# Side-chain changes in a minibinder against an Asp23/Gls24 family protein

The target was an Asp23/Gls24 family envelope stress response protein from Micromonospora. Its binding site comprised a valine- and threonine-rich strand, an adjacent helix and nearby loops.

Target sequence: MTGTLPRRATAPATRSEERIAGLAEEAARRDPAVSDPVATVRVDGVAVRVDLDLVVAHGAPLAAVAEAVRRRVAARVGAHTGLTVEAVTVTVVGLRLPGEPAGLRAGRGGPARETT

Starting 92-residue minibinder: SSRRRRAYDLRLYDGGQLVLTQRVIIERDGNNTNVLLQELGPPAPPPPGAPPEPEVEEEPGEIEPEDLAILRRNREIVRDNYDRYRALLAAQ

Predicted structure:
Amino acid sequence: MTGTLPRRATAPATRSEERIAGLAEEAARRDPAVSDPVATVRVDGVAVRVDLDLVVAHGAPLAAVAEAVRRRVAARVGAHTGLTVEAVTVTVVGLRLPGEPAGLRAGRGGPARETT
Amino acid sequence: SSRRRRAYDLRLYDGGQLVLTQRVIIERDGNNTNVLLQELGPPAPPPPGAPPEPEVEEEPGEIEPEDLAILRRNREIVRDNYDRYRALLAAQ
């Protein structure tokens, strides 16, 4: 109670948030244009927010892929948790070029961050 | 509810040389957001022996406040993409 606010920049996800993030990643991976999905989930009471990073195949229709994945993730997470999916943010963080190796990151590892 | 779409150009400089331009499209629909990299290509090869961290620049004076956090994150994404390409090249 001695009341300093926690430093949120490094806080780890809870087990529930990690499980929900895995569900979101599995849902995203069902789109054949998507590789390396990484989800970060925040649960706040009865609401859940999902931030999803995708690598998408070069040449795919990015807006359509992102929208389809967003809808699928919202539906799956809502059905699984019974919570209100307050927001889904989909970020295309890179493109998979022809011949480029897929899967530079394993799905759910520790937070993908750079501390220097 | 109205849907909004804005585009921004992020420019990554390394040693004063432009090495990557990344267009970012932000599409909003209610509480949902899609952040799309448009015209992403492989970054330009880095100059030989250029280890310093690259800088990302945005167009000044045209950033909507609601996009600010997204663009700050995309600066990091652009930098990470450039670092990834450097690491791949070094491994060959």

All structures and outcomes described here were model predictions, not experimental results. Initially, the binder's third strand paired with target Val88, Val90 and Val92, while its helix reached target Asp53, Val93 and Glu100. Each mutant was built on, and compared with, the best design so far. Residues below belong to the binder unless assigned to the target.

## N32E and N34W

In the third strand, Asn32 lay against target Arg70 and hydrogen-bonded to the backbone of target Val88, while Asn34 touched target Ala66. With N32E and N34W introduced, the predicted verdict for binding was severe impairment. No reliable pose emerged. Losing a hydrogen-bond donor or crowding the target helix may have been responsible.

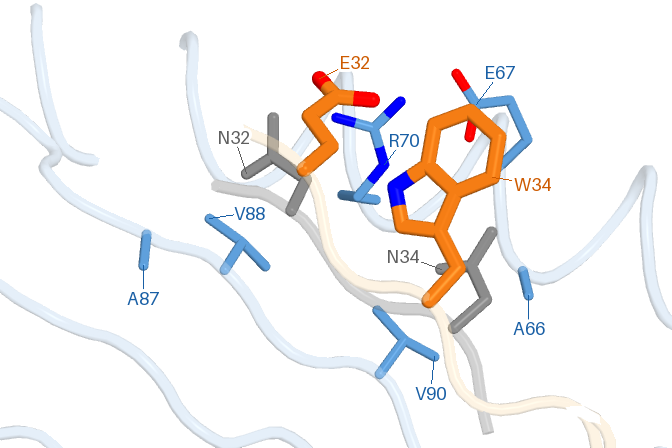
N32E and N34W laid onto the earlier pose near target Ala66, Arg70 and Val88, with old side chains gray, new ones orange and target residues blue. The close-ups each come from a single predicted structure, whose polar contacts are dashed; the text follows the consensus of the predictions, so the two can differ.

## N34T and R73D

Asn34 rested on target Ala66, and helical Arg73 formed a salt bridge with target Asp53. Modelled with the target, the mutant was seemingly a much weaker binder. Its placement was uncertain. Aspartate at 73 could have turned attraction into repulsion, although neither change was tested alone.

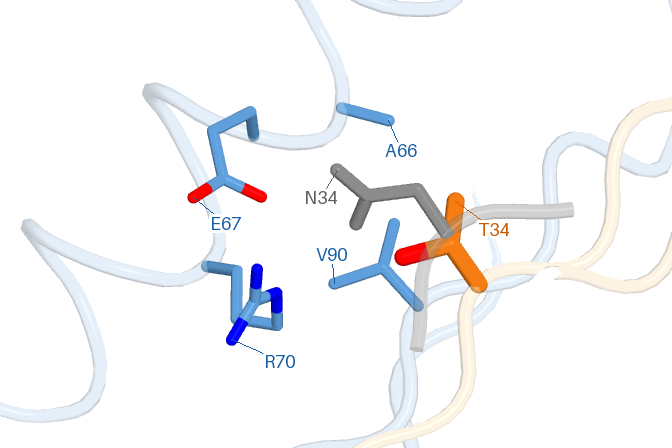
N34T beside target Ala66, Glu67, Arg70 and Val90.

## D29E and R84W

Asp29, in the second strand, sat near the like-charged target Glu67; helical Arg84 paired with target Glu100 and touched target Leu104. The thing to know about these changes was that they weakened the predicted interaction. No dependable complex resulted, perhaps because a salt bridge was removed while the repulsive charge remained.

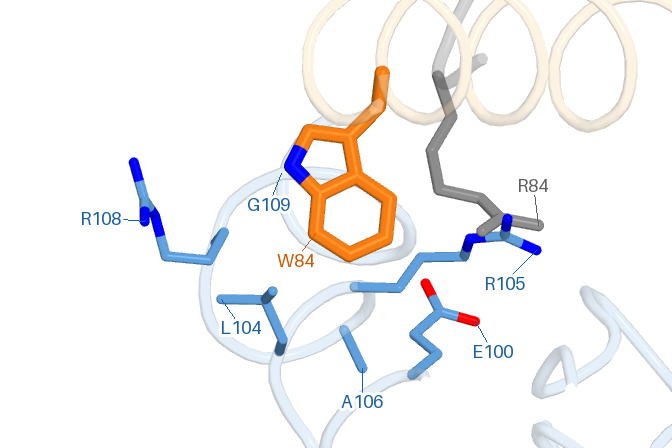
R84W near target Glu100, Leu104 and Arg105.

## L20M and G61E

Neither Leu20, in the second strand, nor Gly61, in a loop, touched the target consistently. The two changes probably left the modelled binder holding the target far more tightly, and both were carried forward. The new residues also lacked steady contacts, but Leu37 gained target Gly94 and Arg84 lost target Leu104. These small shifts did not explain so large a gain.

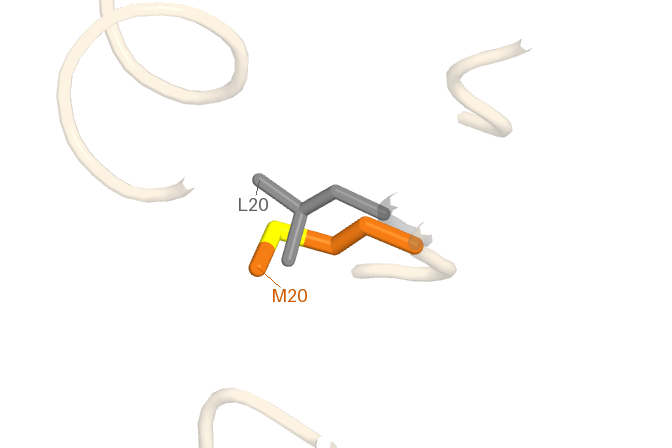
L20M, with no target residue close enough to draw.

## Y13K, T21E and D83R

Tyr13, Thr21 and Asp83, in the first strand, second strand and helix respectively, had no lasting target contacts. For this mutant, predicted binding probably improved, and it became the best design so far. The replacements made no lasting contacts either, and Leu37 lost target Gly94. Altered surface charge may have helped indirectly, but the contacts offered no explanation.

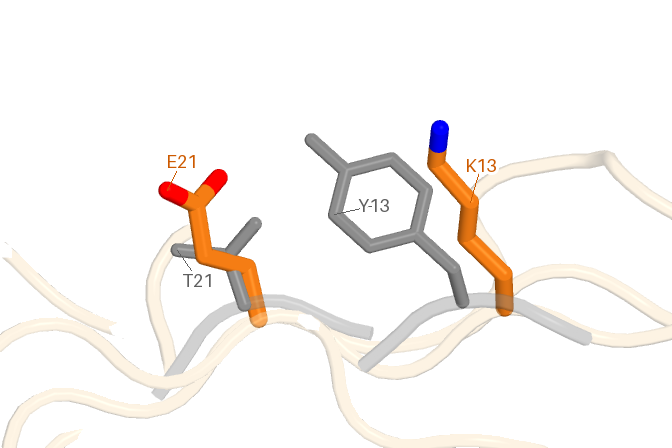
Y13K and T21E, with no target residue within drawing range.

## N32L, E39R and R73P

Asn32 engaged target Arg70 and Val88, third-strand Glu39 touched target Leu95, and Arg73 paired with target Asp53. From what the model said, these changes likely diminished binding greatly. The mutant could not be placed reliably. Leucine's inability to form a side-chain hydrogen bond may have mattered, as may proline's lack of charge and tendency to break helices.

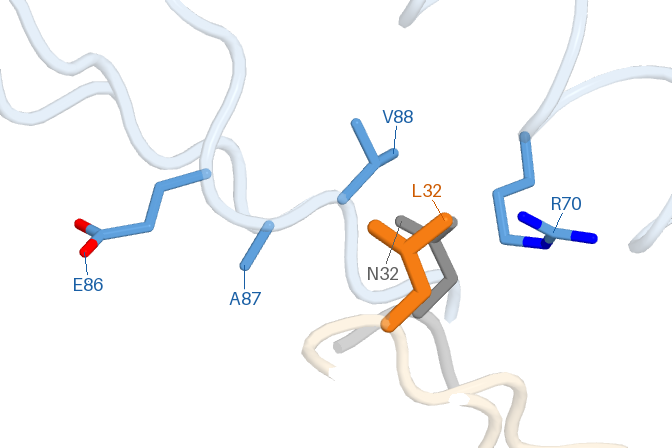
N32L beside target Arg70, Ala87 and Val88.

## L36F and I77Y

Third-strand Leu36 nestled against target Leu62 and Ala63, and helical Ile77 against target Val93. With both aromatic residues introduced, the computed verdict was severely impaired binding. Both kept their predecessors' partners; Phe36 added target Val92, Tyr77 added target Thr91, and Leu88 reached target Leu97. However, Leu37 lost target Val92, Val93 and Leu95, suggesting that the larger rings displaced more valuable packing.

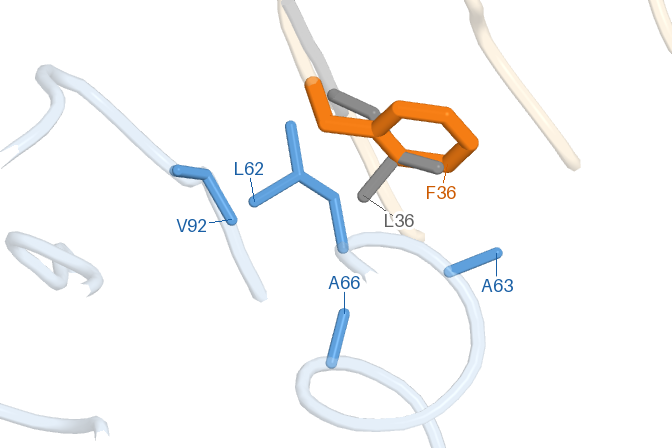
L36F among target Leu62, Ala63, Ala66 and Val92.

## N31K and N32E

Loop residue Asn31 touched target Ala87, while Asn32 engaged target Arg70 and Val88. Modelled in complex, this mutant appeared to be a far weaker binder. Its pose was unresolved. Glutamate might have attracted target Arg70 but, like leucine, could not replace asparagine as a hydrogen-bond donor, a possible common cause.

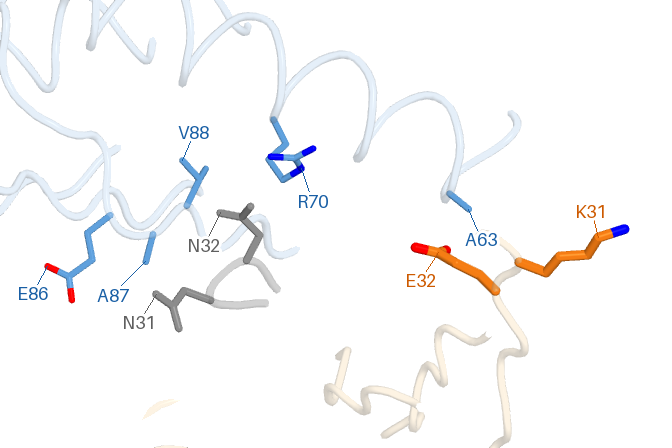
N31K and N32E laid onto the earlier pose near target Arg70, Glu86, Ala87 and Val88.

## L36D, E39G and L88F

Leu36 contacted target Leu62 and Ala63, Glu39 met target Leu95, and helical Leu88 only grazed target Leu97, Glu100 and Pro101. The central finding was that these changes greatly weakened the modelled interaction. No trustworthy arrangement emerged. Aspartate would have put charge against a nonpolar patch, and glycine may have loosened the pairing strand.

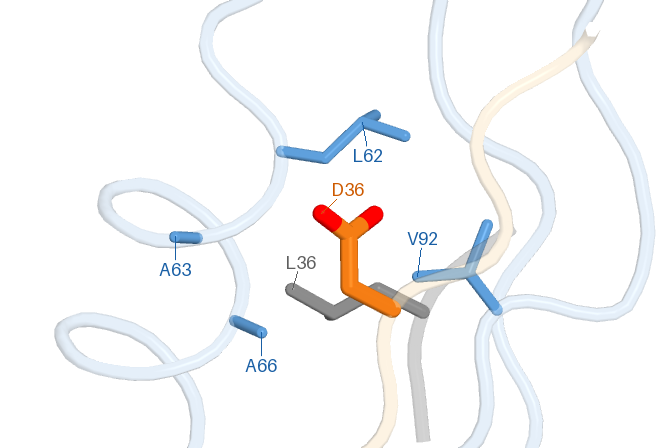
L36D laid onto the earlier pose beside target Leu62, Ala63 and Val92.

## N31H, N34Q and I77L

Asn31 touched target Ala87, Ile77 touched target Val93, and Asn34 both met target Ala66 and hydrogen-bonded to target Glu67. These changes probably left the binder holding the target far less tightly in the model. New contacts could not be assigned. Since N34Q and I77L preserved chemical character, side-chain length and shape may have mattered, though N31H could also have been responsible.

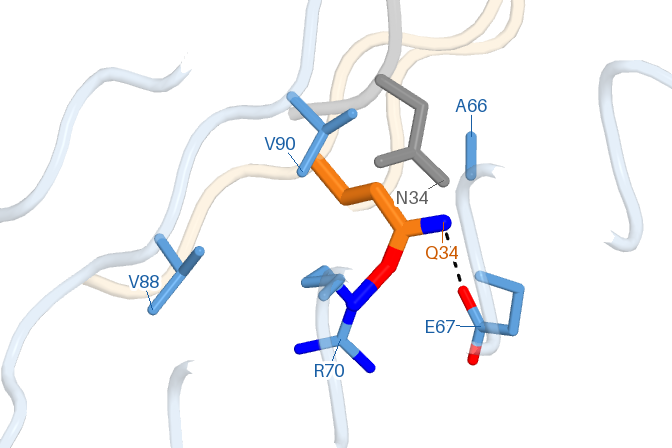
N34Q near target Ala66, Glu67 and Arg70.

## V35Y, N81L and Y85K

Val35 made backbone hydrogen bonds with target Val90 and Val92 and leaned on target Thr91. In the helix, Asn81 bonded to the backbone of target Val93, whereas Tyr85 had no steady partner. For this mutant, computed binding probably deteriorated sharply. No convincing pose remained, possibly because Tyr35 crowded the paired strands or Leu81 lacked a hydrogen-bonding group.

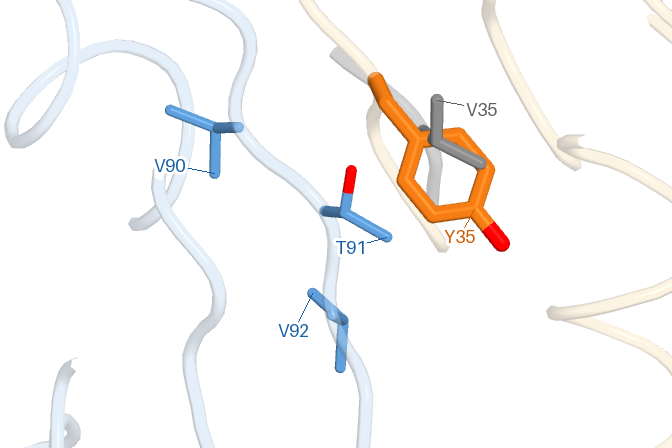
V35Y opposite target Val90, Thr91 and Val92.

## N31Y and L37W

Asn31 touched target Ala87, and third-strand Leu37 covered target Val92, Val93 and Leu95. According to the model, the changes likely diminished binding greatly. Tyr31 merely brushed target Glu86, Ala87 and Val88. Trp37 contacted target Val92, Gly94 and Leu95 and hydrogen-bonded to the backbone of the first. Yet target Val93 lost both its packing with position 37 and its bond to Asn81, which may have outweighed those gains.

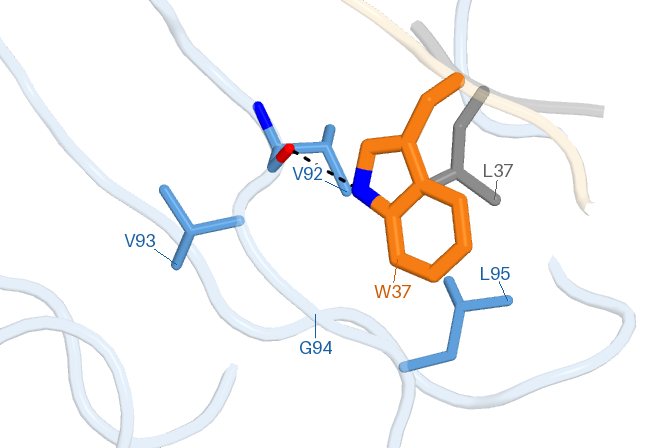
L37W alongside target Val92, Val93, Gly94 and Leu95.

## N34I, V35M and I77M

Asn34 engaged target Ala66 and Glu67, Val35 paired with the target strand, and Ile77 rested on target Val93. Once these changes were introduced, the predicted verdict was a large loss of binding. The complex was poorly defined. Isoleucine could not keep the bond to target Glu67, and flexible methionines may have fitted less well than branched side chains.

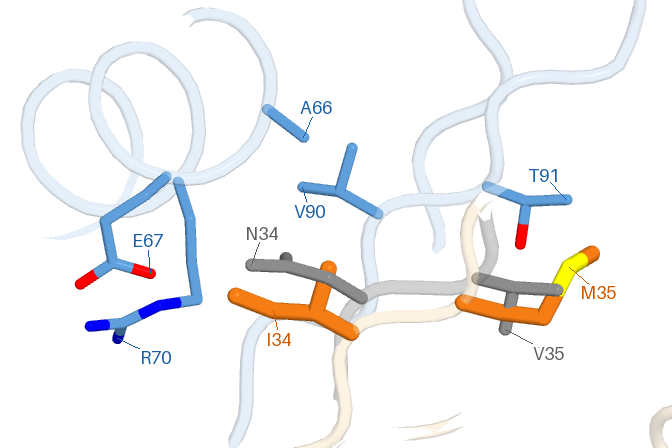
N34I and V35M near target Ala66, Glu67, Val90 and Thr91.

## T33H and N81Y

Third-strand Thr33 made backbone bonds with target Val88 and Val90 and touched target Thr89; Asn81 bonded to target Val93. The modelled mutant was seemingly a much weaker binder. It had no settled placement. Either ring may have been too bulky where a compact polar residue had served.

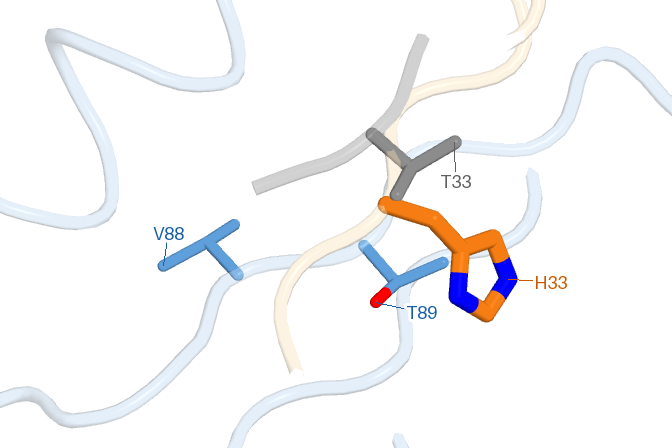
T33H beside target Val88 and Thr89.

## N34H and V35A

Asn34 met target Ala66 and Glu67, while Val35 lay along target Val90, Thr91 and Val92. The point to note was that these changes weakened the computed interaction. Ala35 retained the backbone bonds and packing. His34 touched target Ala66, Glu67 and Val90 without the hydrogen bond, and Leu37 lost target Val93 and Leu95. Preserved strand pairing may have limited the damage.

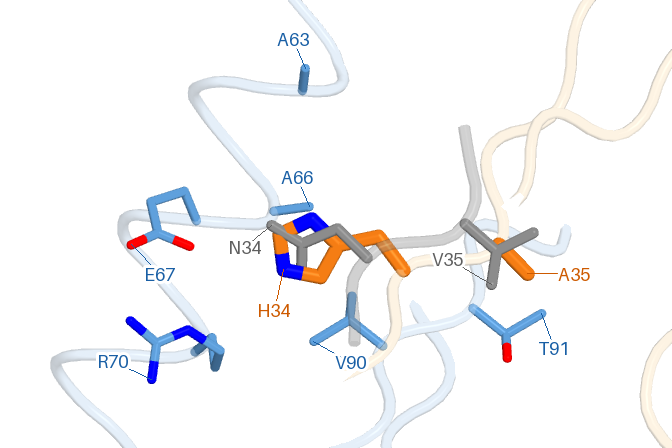
N34H and V35A near target Ala66, Glu67, Val90 and Thr91.

## K13Y, E58P and N81H

Lys13, here reverted to tyrosine, and loop residue Glu58 had no consistent target partners; Asn81 bonded to the backbone of target Val93. The changes probably left the modelled binder attached far less tightly. No reliable pose was found. Histidine may have missed asparagine's bonding geometry, but the other changes could also have contributed.

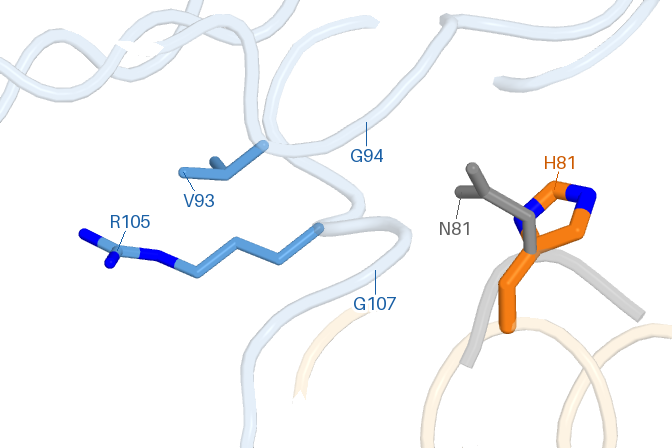
N81H near target Val93, Gly94 and Arg105.

## What the predictions favored

The best design overall carried L20M, G61E, Y13K, T21E and D83R, and was predicted to bind far better than the start, with a confidently modelled interface.

Final sequence: SSRRRRAYDLRLKDGGQLVMEQRVIIERDGNNTNVLLQELGPPAPPPPGAPPEPEVEEEPEEIEPEDLAILRRNREIVRDNYRRYRALLAAQ

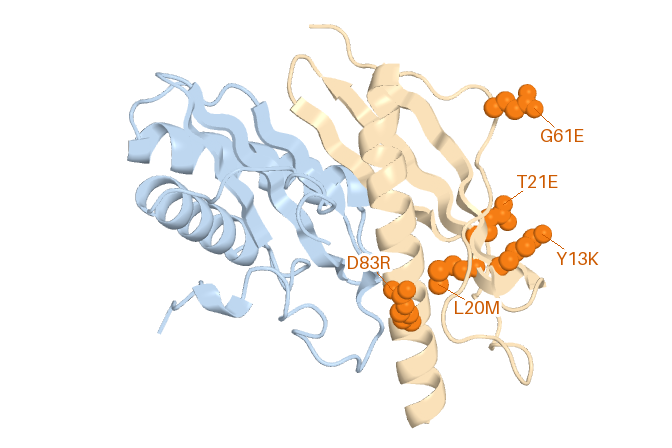
The final complex, with the target pale blue, the binder pale orange and side chains differing from the start as orange spheres.

The predictions favored a binder strand paired with target Val88 to Val92 through compact, branched Thr33 and Val35. Beside these, they preferred short amides: Asn32 for the backbone of target Val88, and Asn34 for target Glu67. Aliphatic side chains suited the nonpolar patches, with Leu36 on target Leu62 and Ala63, Leu37 on target Val92, Val93 and Leu95, and Ile77 on target Val93. The helix added Asn81 for the backbone of target Val93, and Arg73 and Arg84 for target Asp53 and Glu100, respectively.

Because changes always came in groups, these individual preferences remained inferences. The predictions argued against adding bulky rings to the interface, placing charge on its nonpolar patches, or removing its hydrogen bonds and salt bridges. They favored keeping the contact residues and varying positions outside the interface.